Changing a nanobody against an OmpA family protein

The target is an OmpA family protein from Flavobacterium soyae: MTDIIKYLKNVKNTSVLVAGHSDNVGNRDLNIALAQKRADFSKNYLIKNGIEASRIVTESKGPDEPIGDNMTSEGKASNRRTVITIK

The binder starts as this nanobody, numbered sequentially along its chain: QVQLVETGGGLVQAGGSLRLSCAASGNIETIYNMGWYRQAPGKQRELVAAIIDFTLYVYADSVQGRFTISRDNAKNAVYLQMNSLTPEDTAVYFCNAGRSSHSVRGGYIDYWGQGTQVTVSS

Co-folded model of the target and the binder:
């Protein structure tokens, strides 16, 4: 997080999209909410470290964009993630 | 100290794919952040993608959806799968690794690879 904070302060006036993701275990609506909470946690961390709230937008992708195999423990862990896009 | 070794660069036609690899060796305990930056001639080095604290993925907008960063924690390696390449992706790609501070000192220590050239022809 510290290196991303330093980078974001250097590239002023960029927008920061924060997307939360989950694995596919359990109820879909709960996973969408969990992924939103994950995104919100990262947003709050950025704000606490001096990134302007107006630069940050959060969203939830729930379980819909896996990057790992949901049939394995390692894949599920990889899917439980936050993805930041620096615009 | 930590050494980073990049592989996988080269020449590719537009629309093609490359996979970059970077393996960390040395005192790799507590390396939590790994990623890729790139620098084209006459431009500032820019962030391409990174994995922070194992669960936070960061992408530049110009590569989101085309590039995928992944990490093999057992090998302490980070990968960049680059699909749908365009000439604008031509640059030297640098592997970066760093530790998030576990100490009250709050220090951040960066390690950089030597870079690997990626050239995308039209």

Every structure and binding effect here is computed, and none has been measured.

Is Y57N, in the binder's CDR2, predicted to enhance affinity, reduce it or leave it alone?

Result: Reduce it, by a lot. Y57 rests against the target's I67, R81 and V83 while its backbone hydrogen-bonds to T82 and I84. With asparagine, no reliable binding pose emerges, suggesting that a small polar group cannot replace the ring.

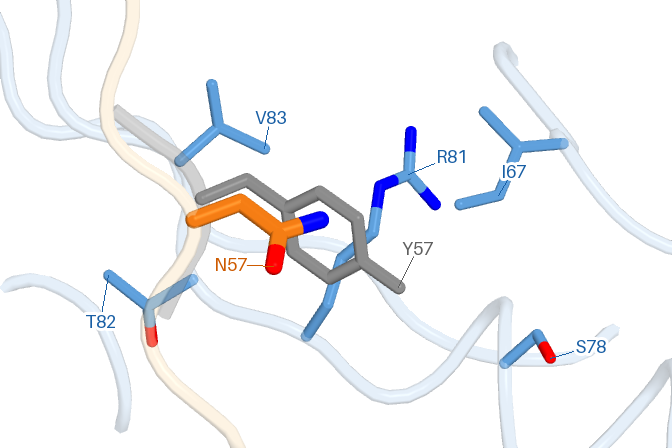
Y57N near target I67, R81 and V83, with the old side chain gray, the new one orange and target residues blue. Each close-up shows one of several predicted models, with close polar atoms joined by dashes; the text goes by what most predictions agree on, which may be fewer bonds.

Does the Y57G mutant bind more tightly or more loosely than the running best in the model?

Result: Far more loosely. Again the complex cannot be placed with confidence. Glycine removes the side chain and makes the backbone more flexible, and both probably cost something.

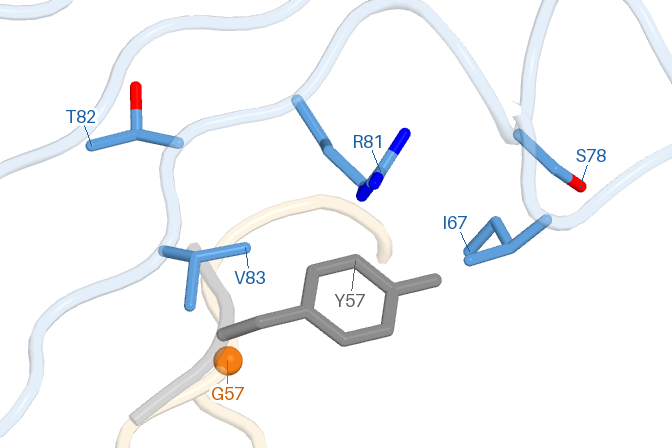
Y57G beside the target's I67, R81 and V83.

True or false: N33E, in CDR1, weakens predicted binding.

Result: False, it strengthens it. N33 only grazes the target's M1 and D3. Glutamate reaches further, lying against M1 and hydrogen-bonding to the backbone of M1, T2 and D3. A helix begins here, and its exposed backbone NH groups suit a negative charge, apparently enough to outweigh repulsion from D3. N33E joins the running best.

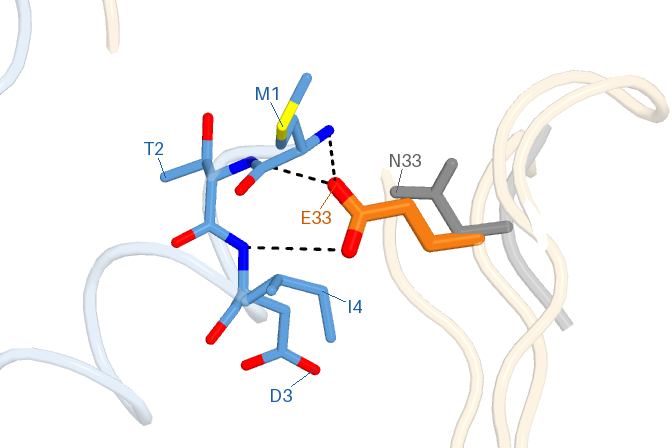
N33E with target residues M1 through I4.

True or false: with V58S, the binder is no longer expected to match the running best.

Result: True, it falls far short. V58, in CDR2, nestles among the target's I4, I84 and I86, and the serine mutant has no dependable pose. A hydroxyl is probably a poor fit for this greasy cluster.

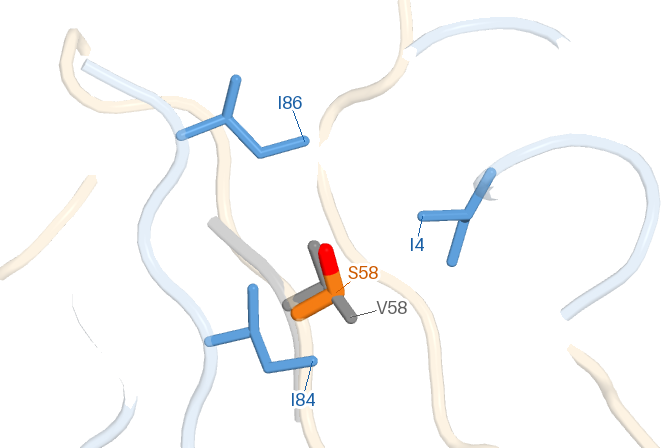
V58S among the target's I4, I84 and I86.

Is A50I, in CDR2, neutral for predicted binding?

Result: Yes, about neutral. Alanine only brushes the target's I4, and isoleucine finds no lasting contact. The binder's L47 loses touch with I4 and its Y108 loses a hydrogen bond to target D3, without evident cost. Alanine stays.

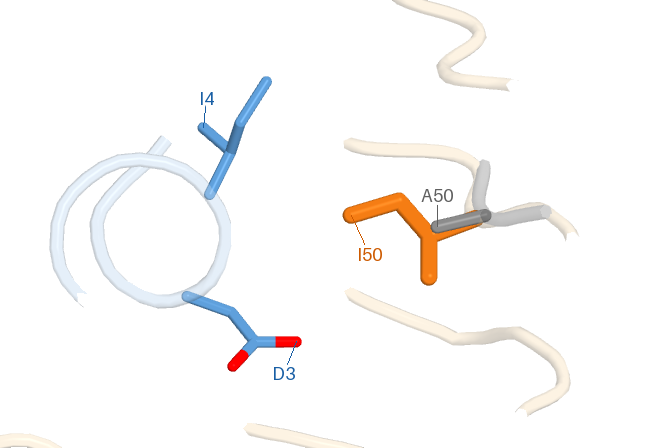
A50I near the target's D3 and I4.

How should we classify the predicted effect of I52V, also in CDR2?

Result: Strongly affinity-enhancing. Isoleucine touches the target's M1 and I4, while valine touches only M1. Losing a contact does not explain a gain, though the smaller side chain may let the target's helix settle more comfortably. I52V is carried forward.

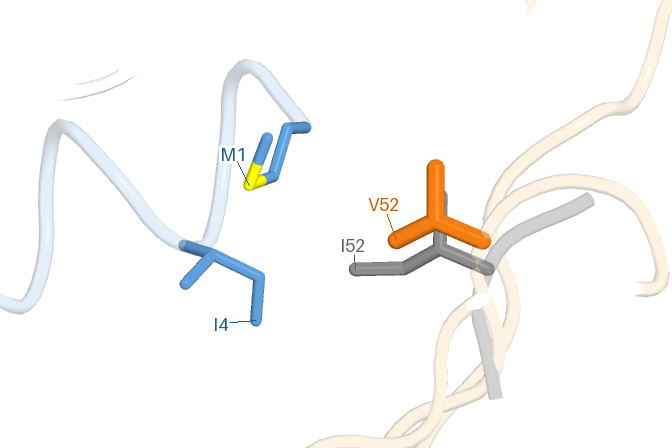
I52V beside the target's M1 and I4.

Is the T55D mutant modelled as tighter or looser than the running best?

Result: Neither, it is about the same. Both versions of this CDR2 residue hydrogen-bond to target T82 backbone to backbone, so the side chain seems to matter little. Threonine stays.

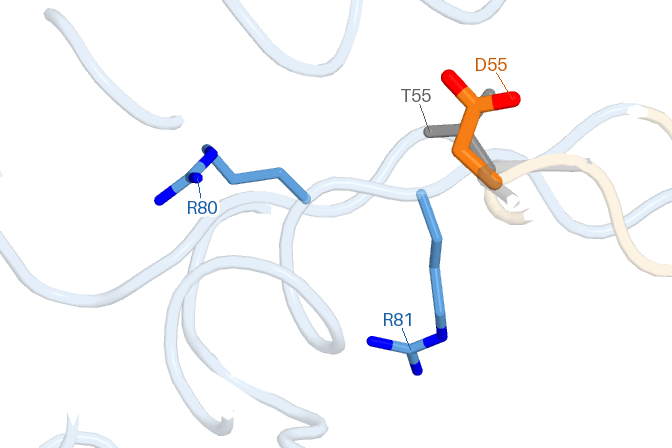
T55D near the target's R80 and R81.

True or false: Y57T makes the computed binding weaker.

Result: True, much weaker. Threonine keeps the backbone bonds to the target's T82 and I84 and adds a hydrogen bond to the T82 backbone, but gives up the packing on I67, R81 and V83. Hydrogen bonds alone appear insufficient here.

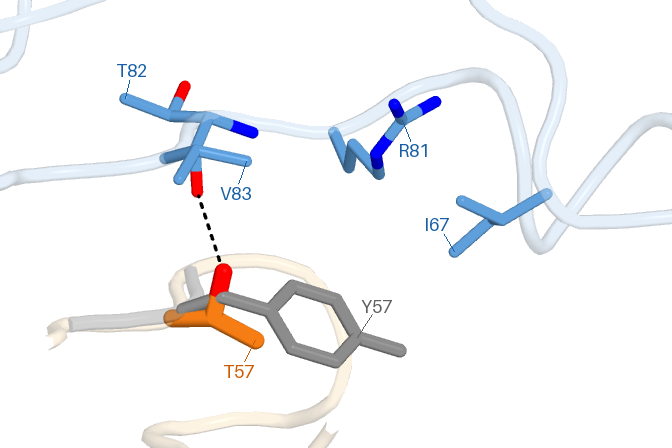
Y57T with the target's I67, R81, T82 and V83.

True or false: with Y59L, in CDR2, predicted binding drops below the running best.

Result: True, it binds less well. The backbone still pairs with the target's I84 and I86, but leucine misses V83, which tyrosine covers. A new hydrogen bond from binder Q64 to target T85 does not appear to compensate.

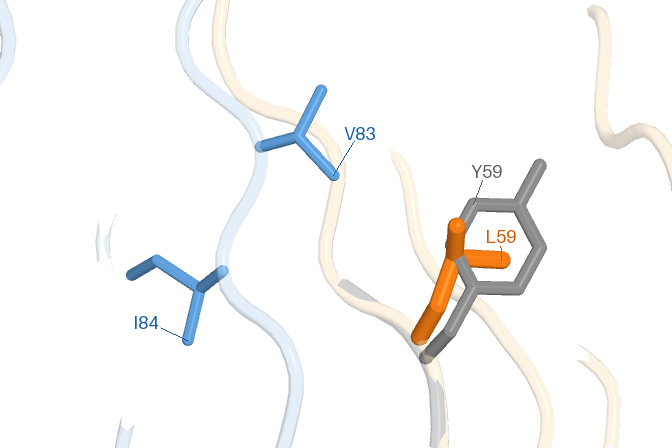
Y59L beside the target's V83 and I84.

Is V52L a neutral change in the model?

Result: No, it is very detrimental. Leucine contacts the target's I4 in place of M1, while binder E33 loses its bond to the T2 backbone and binder L47 loses I4. With valine also ahead of isoleucine, this spot seems to have little spare room.

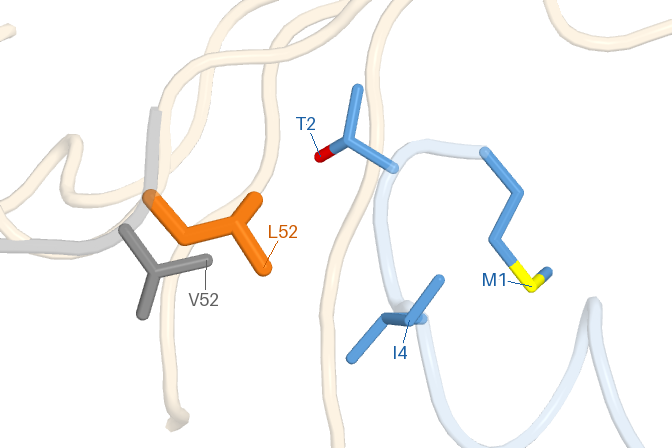
V52L with the target's M1, T2 and I4.

Is Y108F, in CDR3, expected to enhance affinity, reduce it or be neutral?

Result: Neutral. Phenylalanine gives up the hydrogen bond to target D3, but still lies against T2 and D3 and adds M1. The hydroxyl looks dispensable, though Y108 is retained.

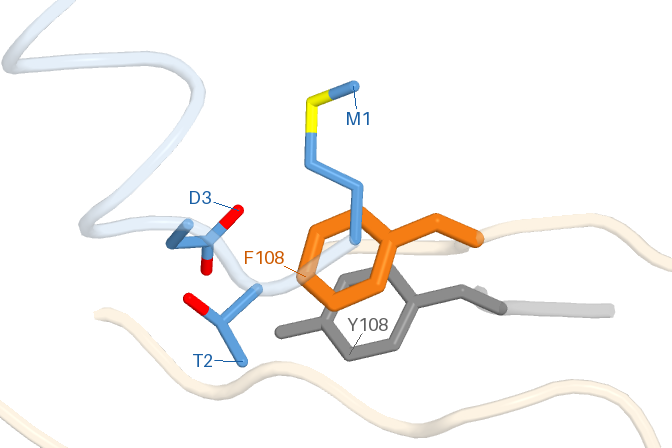
Y108F beside the target's M1, T2 and D3.

Does E33Q tighten or loosen predicted binding?

Result: It loosens it greatly. In the running best, E33 hydrogen-bonds to the target backbone at M1, T2 and I4. Glutamine loses these bonds and merely rests against D3. The two side chains are nearly the same size, which points to charge as the thing that matters.

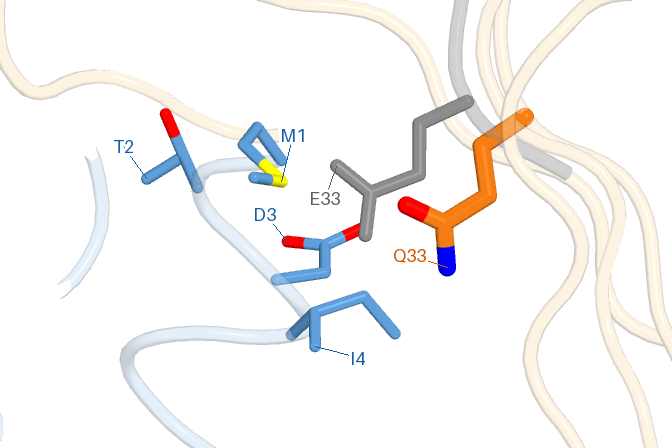
E33Q with target residues M1 through I4.

True or false: Y57P makes a weaker binder in the model.

Result: True, far weaker, with no trustworthy pose. Proline lacks both the aromatic ring and the backbone NH, so it likely spoils the packing and the pairing with the target's strand together.

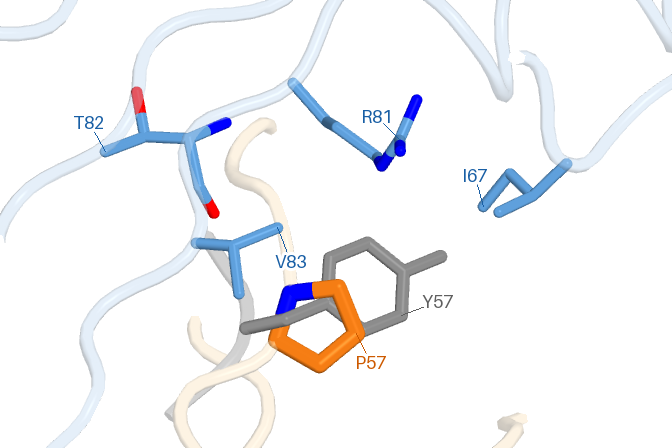
Y57P laid onto the earlier design's pose, near the target's I67, R81 and V83.

True or false: with A50I, now alongside V52, the binder is predicted to fall behind the running best.

Result: True, it binds less well. Isoleucine skims the target's I4 just as alanine does, while binder L47 loses I4 and binder V52 loses M1. The added bulk may disturb its neighbors, so a change that is neutral in one background can hurt in another.

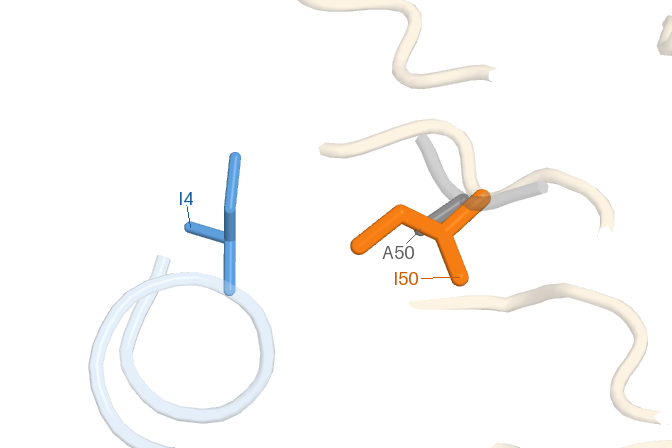
A50I beside the target's I4.

Is Y59N neutral as far as computed binding goes?

Result: No, it is strongly detrimental. As with leucine, the backbone bonds survive, binder Q64 bonds to target T85, and the contact with target V83 disappears. Asparagine's larger penalty may reflect its being polar as well as short.

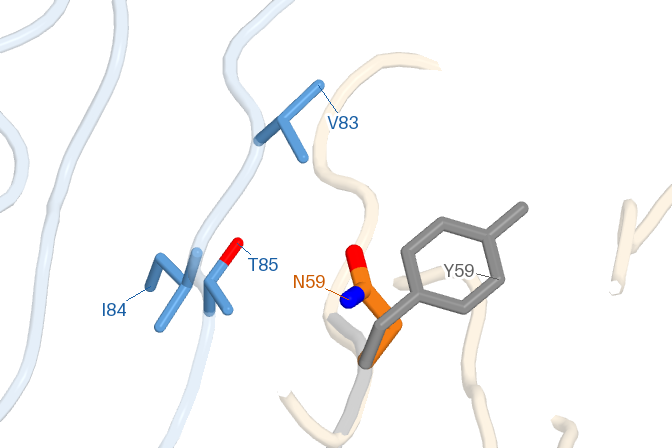
Y59N with the target's V83, I84 and T85.

Which class does Y57I fall into for predicted affinity?

Result: Strongly affinity-reducing. The backbone bonds hold, but isoleucine does not pack against the target's I67, R81 or V83, and binder V52 loses M1. Being hydrophobic seems insufficient without a ring's reach and flat face.

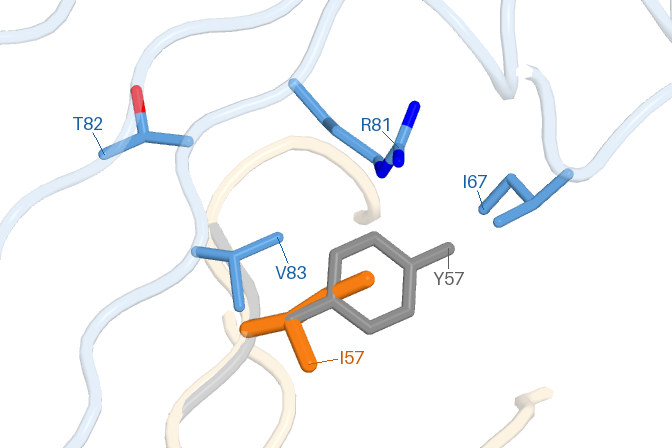
Y57I near the target's I67, R81 and V83.

Is the L56S mutant expected to bind more tightly or more loosely than the running best?

Result: More loosely. This CDR2 leucine sits against the target's M1, T82 and I84, bridging the chain's start and the strand. Serine hardly reaches M1 and T82, and the lost nonpolar contact is the likely cost.

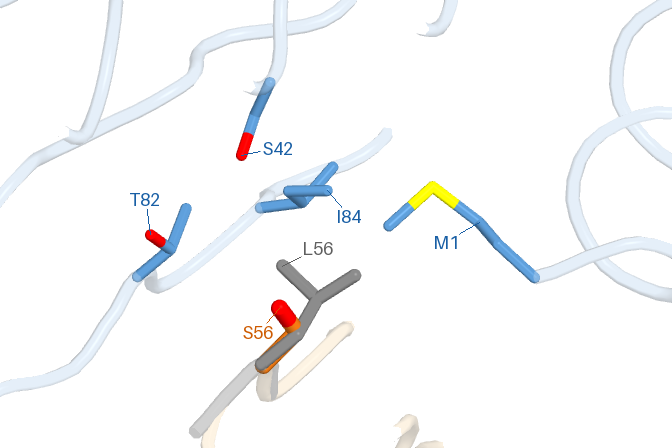
L56S with the target's M1, S42, T82 and I84.

True or false: D110K, in CDR3, weakens modelled binding.

Result: False, it barely shifts. Lysine turns a like-charge encounter with target D3 into a salt bridge. However, binder E33 loses its bond to the T2 backbone and binder Y108 its bond to D3, perhaps cancelling the benefit. Aspartate stays.

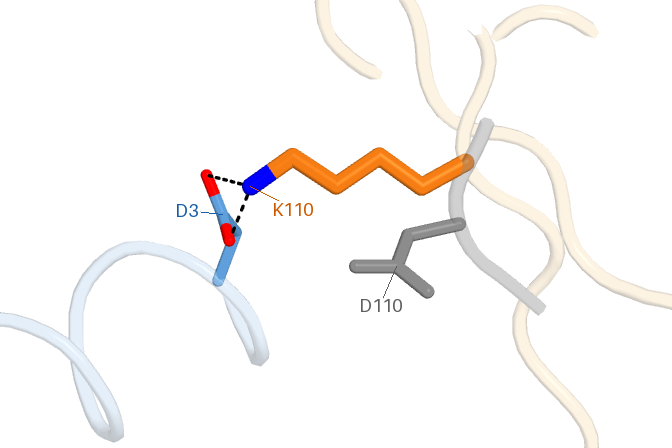
D110K beside the target's D3.

True or false: with Y57F, predicted binding no longer matches the running best.

Result: False in the sense of any loss, since it binds better. Phenylalanine keeps the ring on the target's R81 and V83 and the backbone bonds to T82 and I84, while losing I67. Binder A50 now packs against target I4 as L47 lets go. These contacts do not clearly explain the gain, but the hydroxyl seems unnecessary. Y57F is kept.

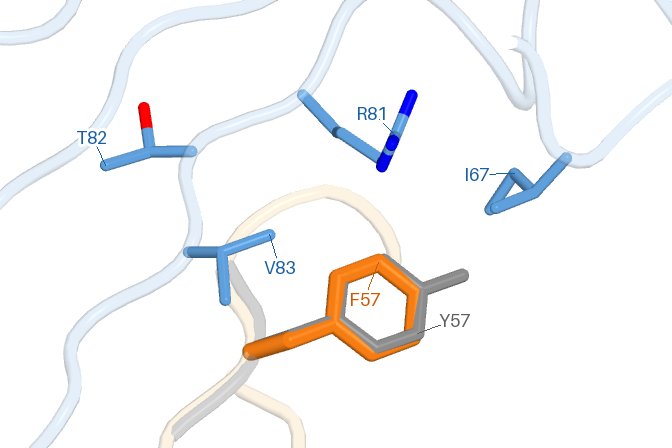
Y57F with the target's I67, R81, T82 and V83.

The best design overall combines N33E, I52V and Y57F, and is predicted to bind far better than the start, with a confidently modelled interface: QVQLVETGGGLVQAGGSLRLSCAASGNIETIYEMGWYRQAPGKQRELVAAIVDFTLFVYADSVQGRFTISRDNAKNAVYLQMNSLTPEDTAVYFCNAGRSSHSVRGGYIDYWGQGTQVTVSS

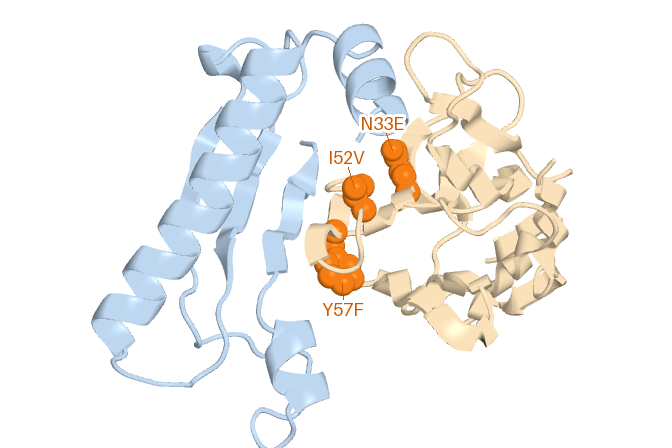
The whole final complex, with the target pale blue, the binder pale orange and the changed side chains as orange spheres.

So what does this target want? The predictions favor a binder that pairs backbone to backbone with the target's T82, I84 and I86, through binder positions 55, 57, 59 and 61, and supports that pairing with well-fitted side chains. They favor an aromatic ring at 57, preferably phenylalanine, over target R81 and V83, and tyrosine at 59, also over V83. Binder L56 and V58 supply nonpolar contact where the target's strand meets M1 and I4. The framework adds Y37 and L47 against target Y7, and D61 against K87, though none of these was varied.

At the start of the target's helix, the predictions favor a negatively charged glutamate at binder position 33, with a compact valine at 52 and alanine at 50. Binder positions 55, 108 and 110 tolerate the substitutions tried, without gain. They disfavor losing the ring at 57 or 59, putting serine at 56 or 58, adding bulk at 50 or 52, and neutralizing E33.